The starting design is a helical minibinder of 74 residues, and it has no reliably predicted way of sitting on its target, a bacterial phosphinothricin acetyltransferase. All structures and binding outcomes here are computed, and no experiment backs them.

Target sequence: MEYFIREMEDKDWEDVLKIYKQGIESGISTFRKDLPDQKSWENSHLKICRFVLCNNDGTVVGWAALSPTSSRIDYCGVTEVSIYIDKAHQGKKLGEFLLNKVKEEAEKNGIWTLQSSIFQVNEASIKLHKKCGFREVGYREKISKDRNNIWQNTVLMEYRNKNIY

Starting binder sequence: QRDYKAIVRRHGYLGNAYIMLENIVGARQDAKAKGADPAYVESLREEAEEFARAFSEQGFPEEYLEPQREKLRQ

A model of the two together, with the target as the first chain:
């Protein structure tokens, strides 16, 4: 079955939220415990580089977006990437497909660094980012408690685009 | 609805920075509407004002900045 990537639209919110809920409930994808409302999500993510991954019939099965890492203008090209794949469609290299699309669009928009803070136990996500050219910068020991009140280590991964200097 | 791709295309990385300014201003408006701690709301305003000032100093067009400053006055 073939998949395609398109820009996220307002109509996609319910599907984005459904997939986000799966990530939150997994306990290994985010420290977030509750779903955001749409306005809160919109204000925490860039208005560019917002994608949905669709199967052939147009069903949304994944999404990706960027967040600022700082309010200082010096860091205007440094972003954090969020990527979520519907659990029924995981294990098909779709994350790699979507993350590579984000890298391409980020470059076109002068974003020179993508970062991802990944639970150390989320080995699949770490492998995905390595495949997409991210390097492991370091880990952060028990930086916060997850939804199950367990202290989690995170790994900071970073893609520095070598075409922007 | 803004054409963010056109902004980035025309202004490069300053276009990205403008998009980030919009995020901060929007976050402040949302926090204020939800009754967040006034000190937190004020911290967002101060960061947005400093960000807007840095843009103005780099020659970013005022037509993009003034609507954001207007929102910060609210």
């Amino acid at each position: 079955m073939e998949y395609f990537i398109r820009e996220m639209e307002d109509k996609d919110w319910e599907d984005v939220l459904k997939i986000y809920k799966q990530g939150i409930e997994s306990g290994i994808s985010t420290f977030r415990k509750d779903l955001p409302d749409q306005k809160s999500w919109e204000n925490s993510h860039l208005k560019i580089c917002r994608f949905v991954l669709c199967n052939n019939d147009g069903t949304v099965v994944g999404w990706a977006a960027l967040s600022p890492t700082s309010s200082r203008i010096d860091y205007c090209g440094v972003t954090e990437v969020s990527i979520y794949i519907d659990k029924a469609h995981q294990g098909k290299k779709l994350g790699e497909f979507l993350l590579n699309k984000v890298k391409e669009e980020a470059e076109k928009n002068g974003i020179w660094t993508l970062q991802s803070s990944i639970f150390q136990v989320n080995e699949a996500s770490i492998k995905l980012h390595k495949k997409c050219g991210f390097r492991e910068v370091g880990y952060r020991e028990k930086i916060s408690k997850d939804r199950n009140n367990i202290w989690q280590n995170t790994v900071l991964m970073e893609y520095r685009n070598k075409n922007i200097y | 609805q803004r054409d963010y791709k056109a902004i980035v295309r025309r202004h490069g990385y300053l276009g990205n920075a403008y998009i980030m300014l919009e995020n901060i201003v929007g976050a402040r408006q949302d926090a204020k509407a939800k009754g967040a701690d006034p000190a937190y709301v004020e911290s967002l305003r101060e960061e947005a004002e400093e960000f807007a000032r840095a843009f103005s100093e780099q020659g970013f067009p005022e037509e993009y900045l003034e609507p954001q400053r207007e929102k910060l006055r609210q």

With L to V at position 14, in the binder's second helix, predicted binding comes out weaker than for the starting design. Neither version settles into a trustworthy pose, so contacts cannot explain the drop. Valine branches close to the backbone and may suit the helix less well. L14 stays.

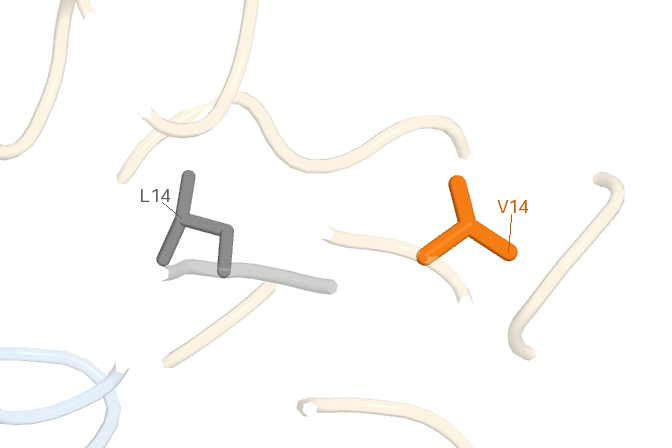
L to V at position 14, with the old binder laid onto the new pose, the old side chain gray and the new one orange; target residues, blue in close-ups, are too distant to be drawn. The close-ups each come from a single predicted structure, whose polar contacts are dashed; the description keeps to bonds found in a majority of the models.

Carrying Y to P at position 13, in the same helix, the binder is predicted to attach less firmly. Its placement remains uncertain. Proline lacks the backbone NH used in helical hydrogen bonds and may distort this stretch. The edit is dropped.

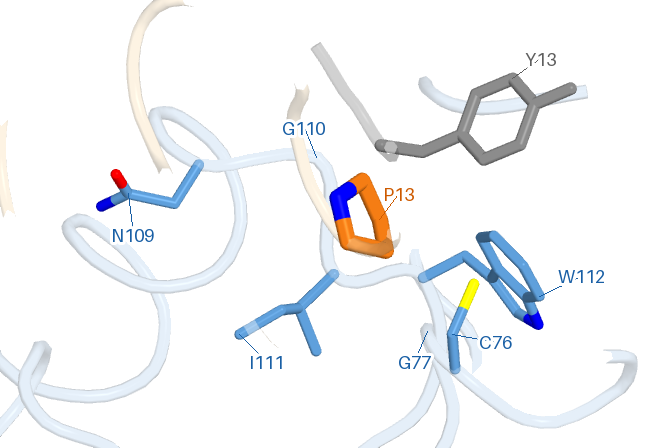
Y to P at position 13, with target C76, G77 and N109 to W112.

In the design with D to P at position 30, modelled recognition of the target is poorer. There is again no dependable pose to read, but a proline this far along the second helix plausibly kinks it. D30 is retained.

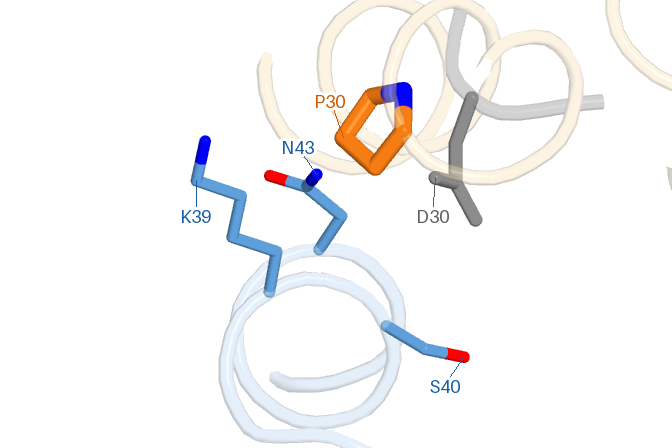
D to P at position 30, with target K39, S40 and N43.

With F to Y at position 51, in the third helix, the binder is expected to bind less tightly. The edit adds a polar hydroxyl to the ring, though without a settled pose its surroundings are unknown. The start remains the best design so far.

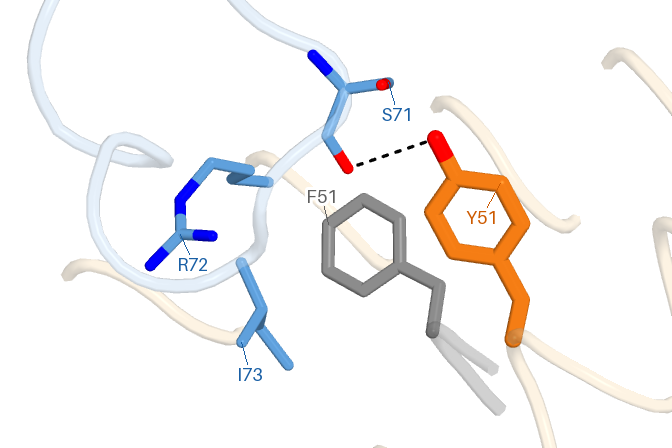
F to Y at position 51, with target S71, R72 and I73.

With Y to R at position 13, predicted binding comes out far stronger than for the starting design. The binder now takes a defined pose, in which R13 rests against C76 in a target loop. Arginine's long, flexible stem may fit there better than a tyrosine or proline ring, although this contact hardly explains so large a gain. The edit is carried forward.

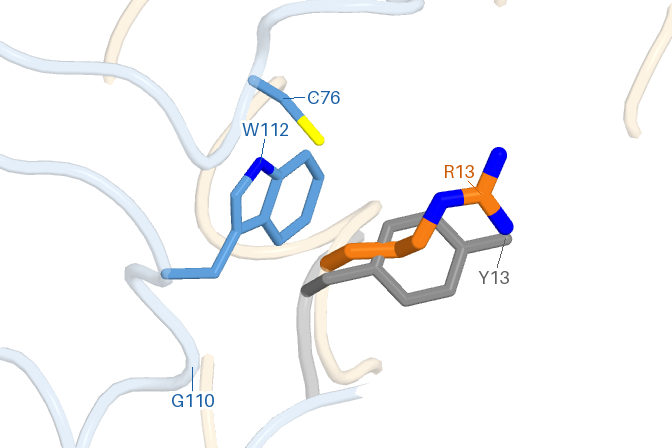
Y to R at position 13, with target C76, G110 and W112.

Carrying F to L at position 55, in the third helix, the binder is predicted to attach more firmly. Both side chains lie against target I73. Elsewhere, binder N16 gains contact with target C76 and a hydrogen bond to the backbone of G110, while binder L14 leaves target I73 and binder I24 leaves target S71. The smaller side chain seems to let the helices reseat. This becomes the best design so far.

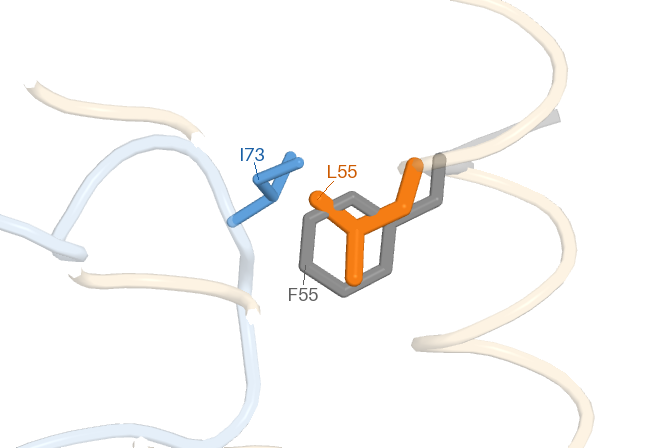
F to L at position 55, with target I73.

In the design with M to L at position 20, in the second helix, modelled recognition is poorer. Leucine meets target L46, P68 and C76 just as methionine does, so a change of partners is not the explanation. The unbranched, pliable methionine may follow this nonpolar surface more closely, and it stays.

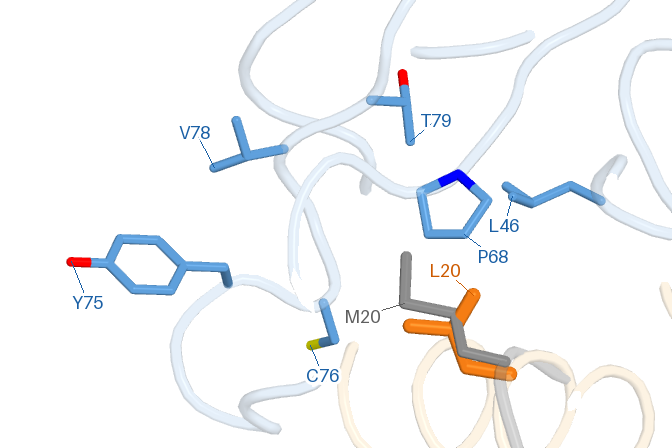
M to L at position 20, with target residues including L46, P68 and C76.

With N to M at position 23, a turn further along, the binder is expected to bind less tightly. Asparagine touches target N43 and hydrogen bonds to the backbone of N43 and H45. Methionine spreads across target N43, S44, H45, L46 and P68 but loses those bonds. Broader contact apparently does not make up for leaving polar backbone groups without their partner. N23 is kept.

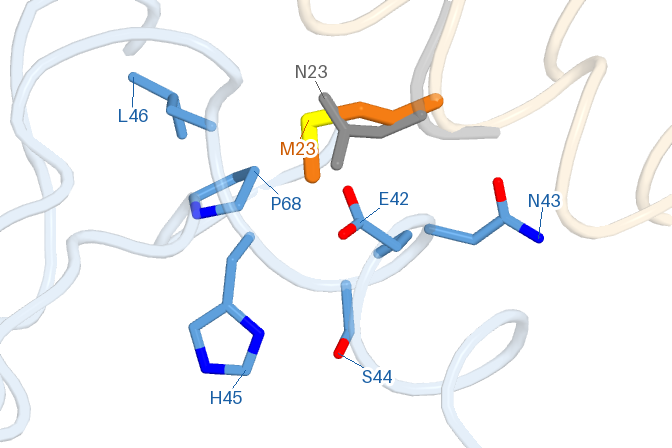
N to M at position 23, with target E42 to L46 and P68.

With F to L at position 51, predicted binding comes out stronger than for the best design so far. Phenylalanine touches target S71 and I73, whereas leucine touches only I73. Binder M20 meanwhile trades target L46 for S71. As at position 55, a compact nonpolar side chain appears to suit this loop better than an aromatic ring. The edit is carried forward.

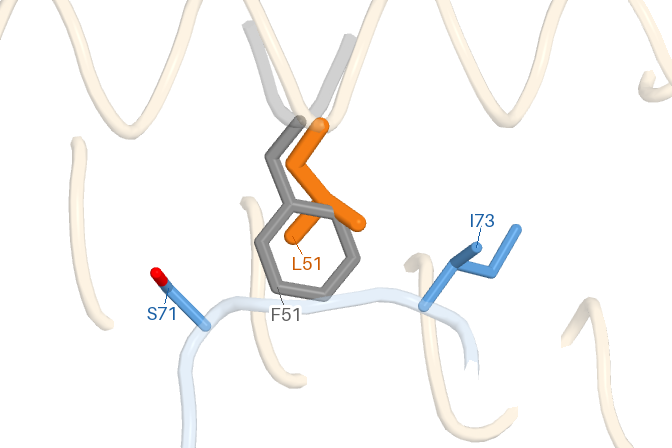
F to L at position 51, with target S71 and I73.

Carrying L to E at position 51, the binder is predicted to attach far less firmly. Glutamate lies along target S71 and R72 and hydrogen bonds to the backbone of I73, but gives up leucine's packing against that isoleucine. Binder I19, M20 and A54 lose target L46, S71 and I73 respectively. In exchange, binder L14 reaches target I73, binder M20 returns to target L46, and binder E47 hydrogen bonds to target S71. The likely cost is a partly buried charge where I73 had nonpolar cover. L51 stays.

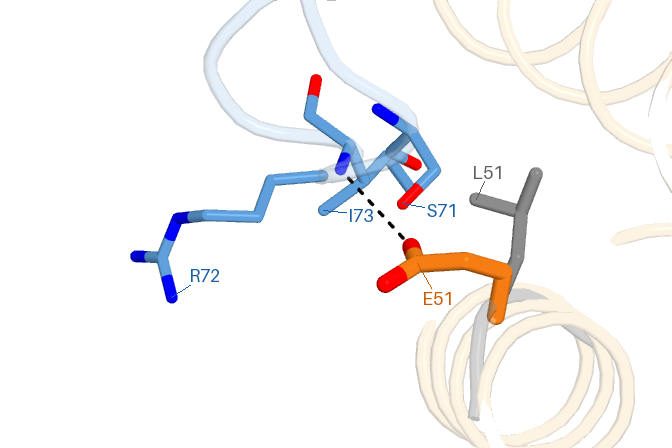
L to E at position 51, with target S71, R72 and I73.

In the design with I to F at position 19, in the second helix, modelled recognition is poorer. Isoleucine spans target loop residues L46, K47 and I48, and phenylalanine misses L46. Binder N16 also loses target C76, although binder N23 adds a hydrogen bond to the backbone of target E42. The ring may be too bulky to nestle against this loop, and the edit is dropped.

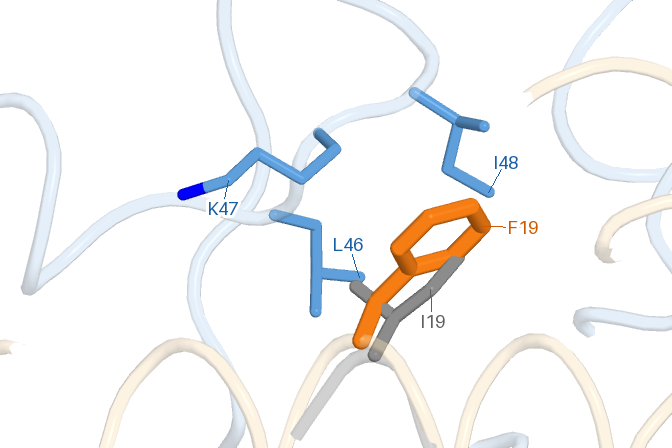
I to F at position 19, with target L46, K47 and I48.

With N to L at position 16, also in the second helix, the binder is expected to bind more tightly. Asparagine touches target C76 and hydrogen bonds to the backbone of N109 and G110. Leucine gives up the bonds, keeps C76 and reaches I111, while binder R13 comes away from C76. Nonpolar packing between the target's cysteine and isoleucine seems worth more here than the polar links. This is now the best design so far.

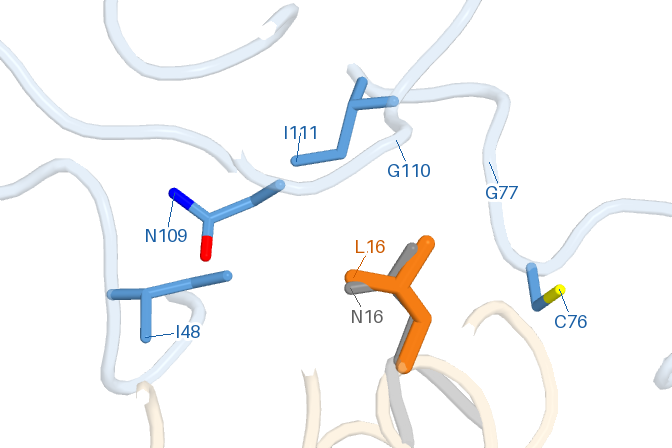
N to L at position 16, with target residues including C76, N109, G110 and I111.

With L to F at position 55, which restores the starting residue, predicted binding comes out weaker than for the best design so far. Either side chain contacts target I73, and binder R13 regains target C76. The contacts show no loss, but the result fits the idea that a ring crowds this spot. L55 is retained.

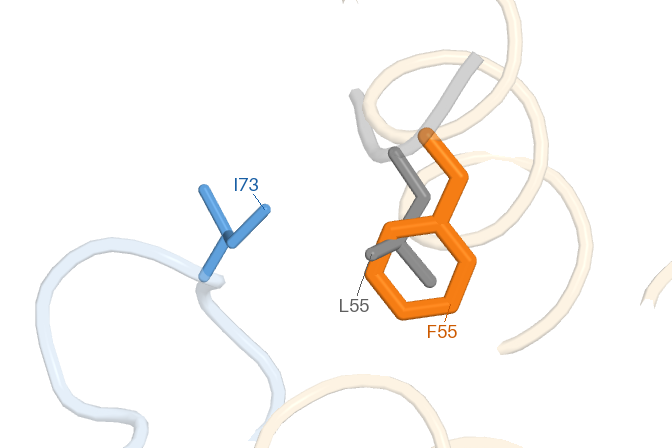
L to F at position 55, with target I73.

Carrying L to A at position 55, the binder is predicted to attach about as firmly. Leucine sits against target I73, while alanine only grazes it. This suggests that avoiding bulk matters more at this position than close packing does. With no clear gain, leucine stays.

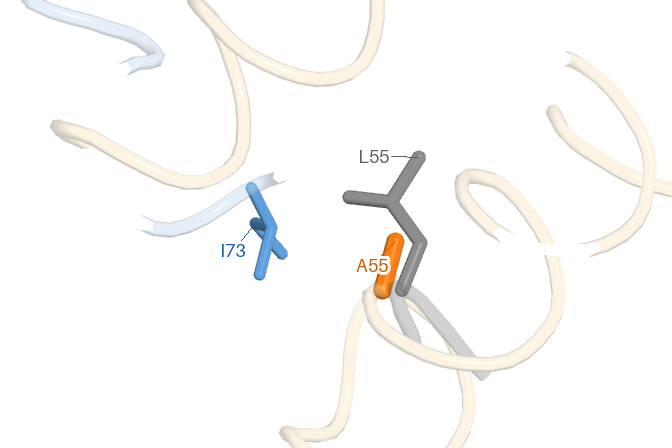
L to A at position 55, with target I73.

In the design with K to H at position 34, late in the second helix, modelled recognition is essentially intact. Lysine's salt bridge with target D37 becomes a hydrogen bond from histidine. Binder L16 gains target G110, binder N23 shifts its packing from target N43 to L46 and P68, and binder D30 leaves target K39. Either polar partner appears to serve D37, and K34 is kept.

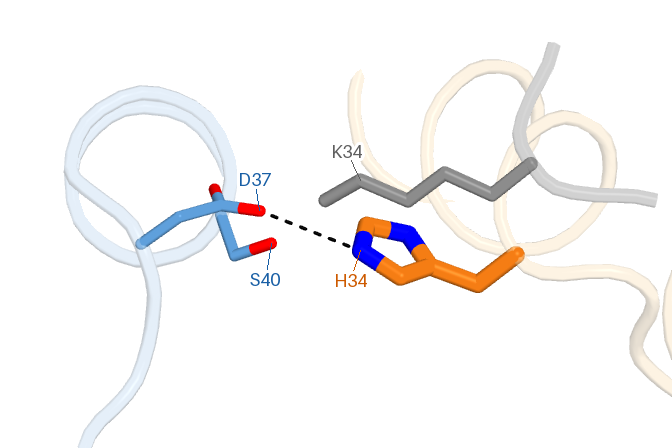
K to H at position 34, with target D37 and S40.

With V to I at position 8, in the first helix, the binder is expected to bind about as tightly. Both residues lean on N109 in a target helix. Binder A17 gains target C76 as binder I19 loses target L46. The extra carbon seems to be tolerated without benefit, so V8 stays.

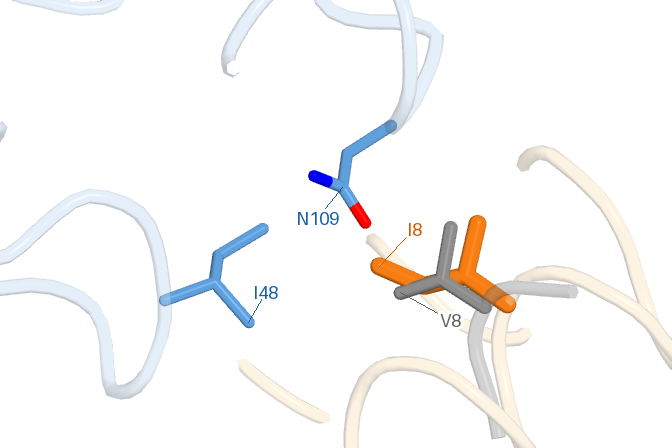
V to I at position 8, with target I48 and N109.

With Y to F at position 4, also in the first helix, predicted binding comes out about equal to that of the best design so far. Both rings lie against target K47, which suggests that the hydroxyl adds little. Y4 is retained.

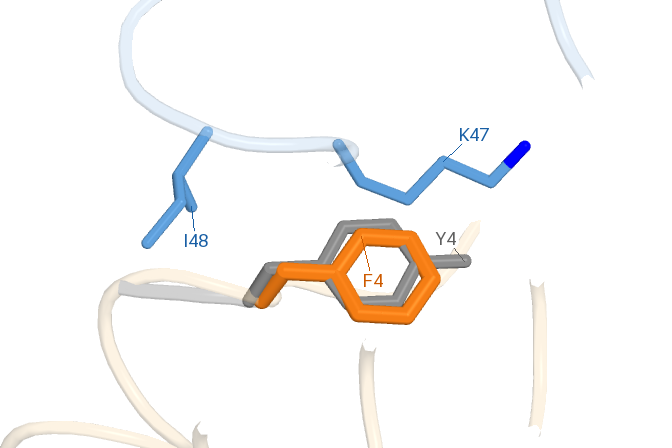
Y to F at position 4, with target K47 and I48.

The best design overall combines Y to R at position 13, N to L at position 16, and F to L at positions 51 and 55. It ranks far above the start in predicted binding, and its interface is modelled with confidence.

Final binder sequence: QRDYKAIVRRHGRLGLAYIMLENIVGARQDAKAKGADPAYVESLREEAEELARALSEQGFPEEYLEPQREKLRQ

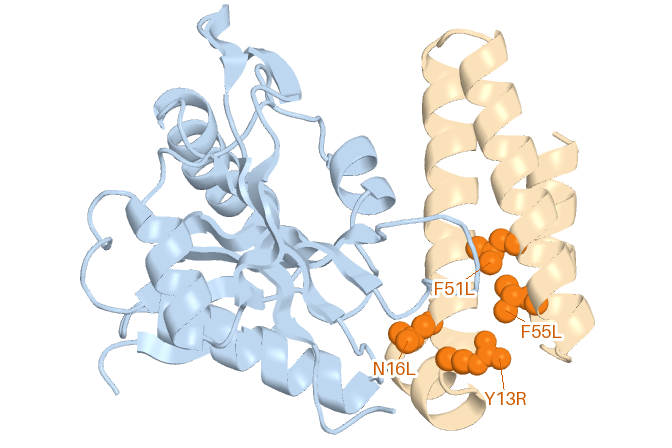
The whole final complex, with the target pale blue, the binder pale orange and the side chains that differ from the start as orange spheres.

The predictions favor a binder whose second helix lays nonpolar side chains across the target's loops: L16 against target C76 and I111, I19 against target L46 to I48, and a flexible M20 against target P68, S71 and C76. Beside these, they favor an asparagine at position 23 that hydrogen bonds to the target backbone at N43 and H45. Exchanging asparagine for a nonpolar residue thus helps at 16 and hurts at 23, so each polar contact needs judging in its own setting. Arginine is strongly preferred to tyrosine at position 13, though it has no target contact in the final model and its role is unclear.

On the third helix, the predictions favor modest aliphatic side chains around target I73, with leucine at 51 and leucine or alanine at 55. Binder A17 and A54 also touch that isoleucine. The edges look more tolerant, accepting tyrosine or phenylalanine at 4, valine or isoleucine at 8, and lysine or histidine at 34. Binder K5 forms salt bridges with target E7 and E105, but no design tests their worth.

The predictions disfavor a negative charge at binder position 51 most sharply. They also weigh against aromatic rings at 19, 51 and 55, leucine in place of M20, methionine in place of N23, and proline at 13 or 30 in the helix that carries most of the interface.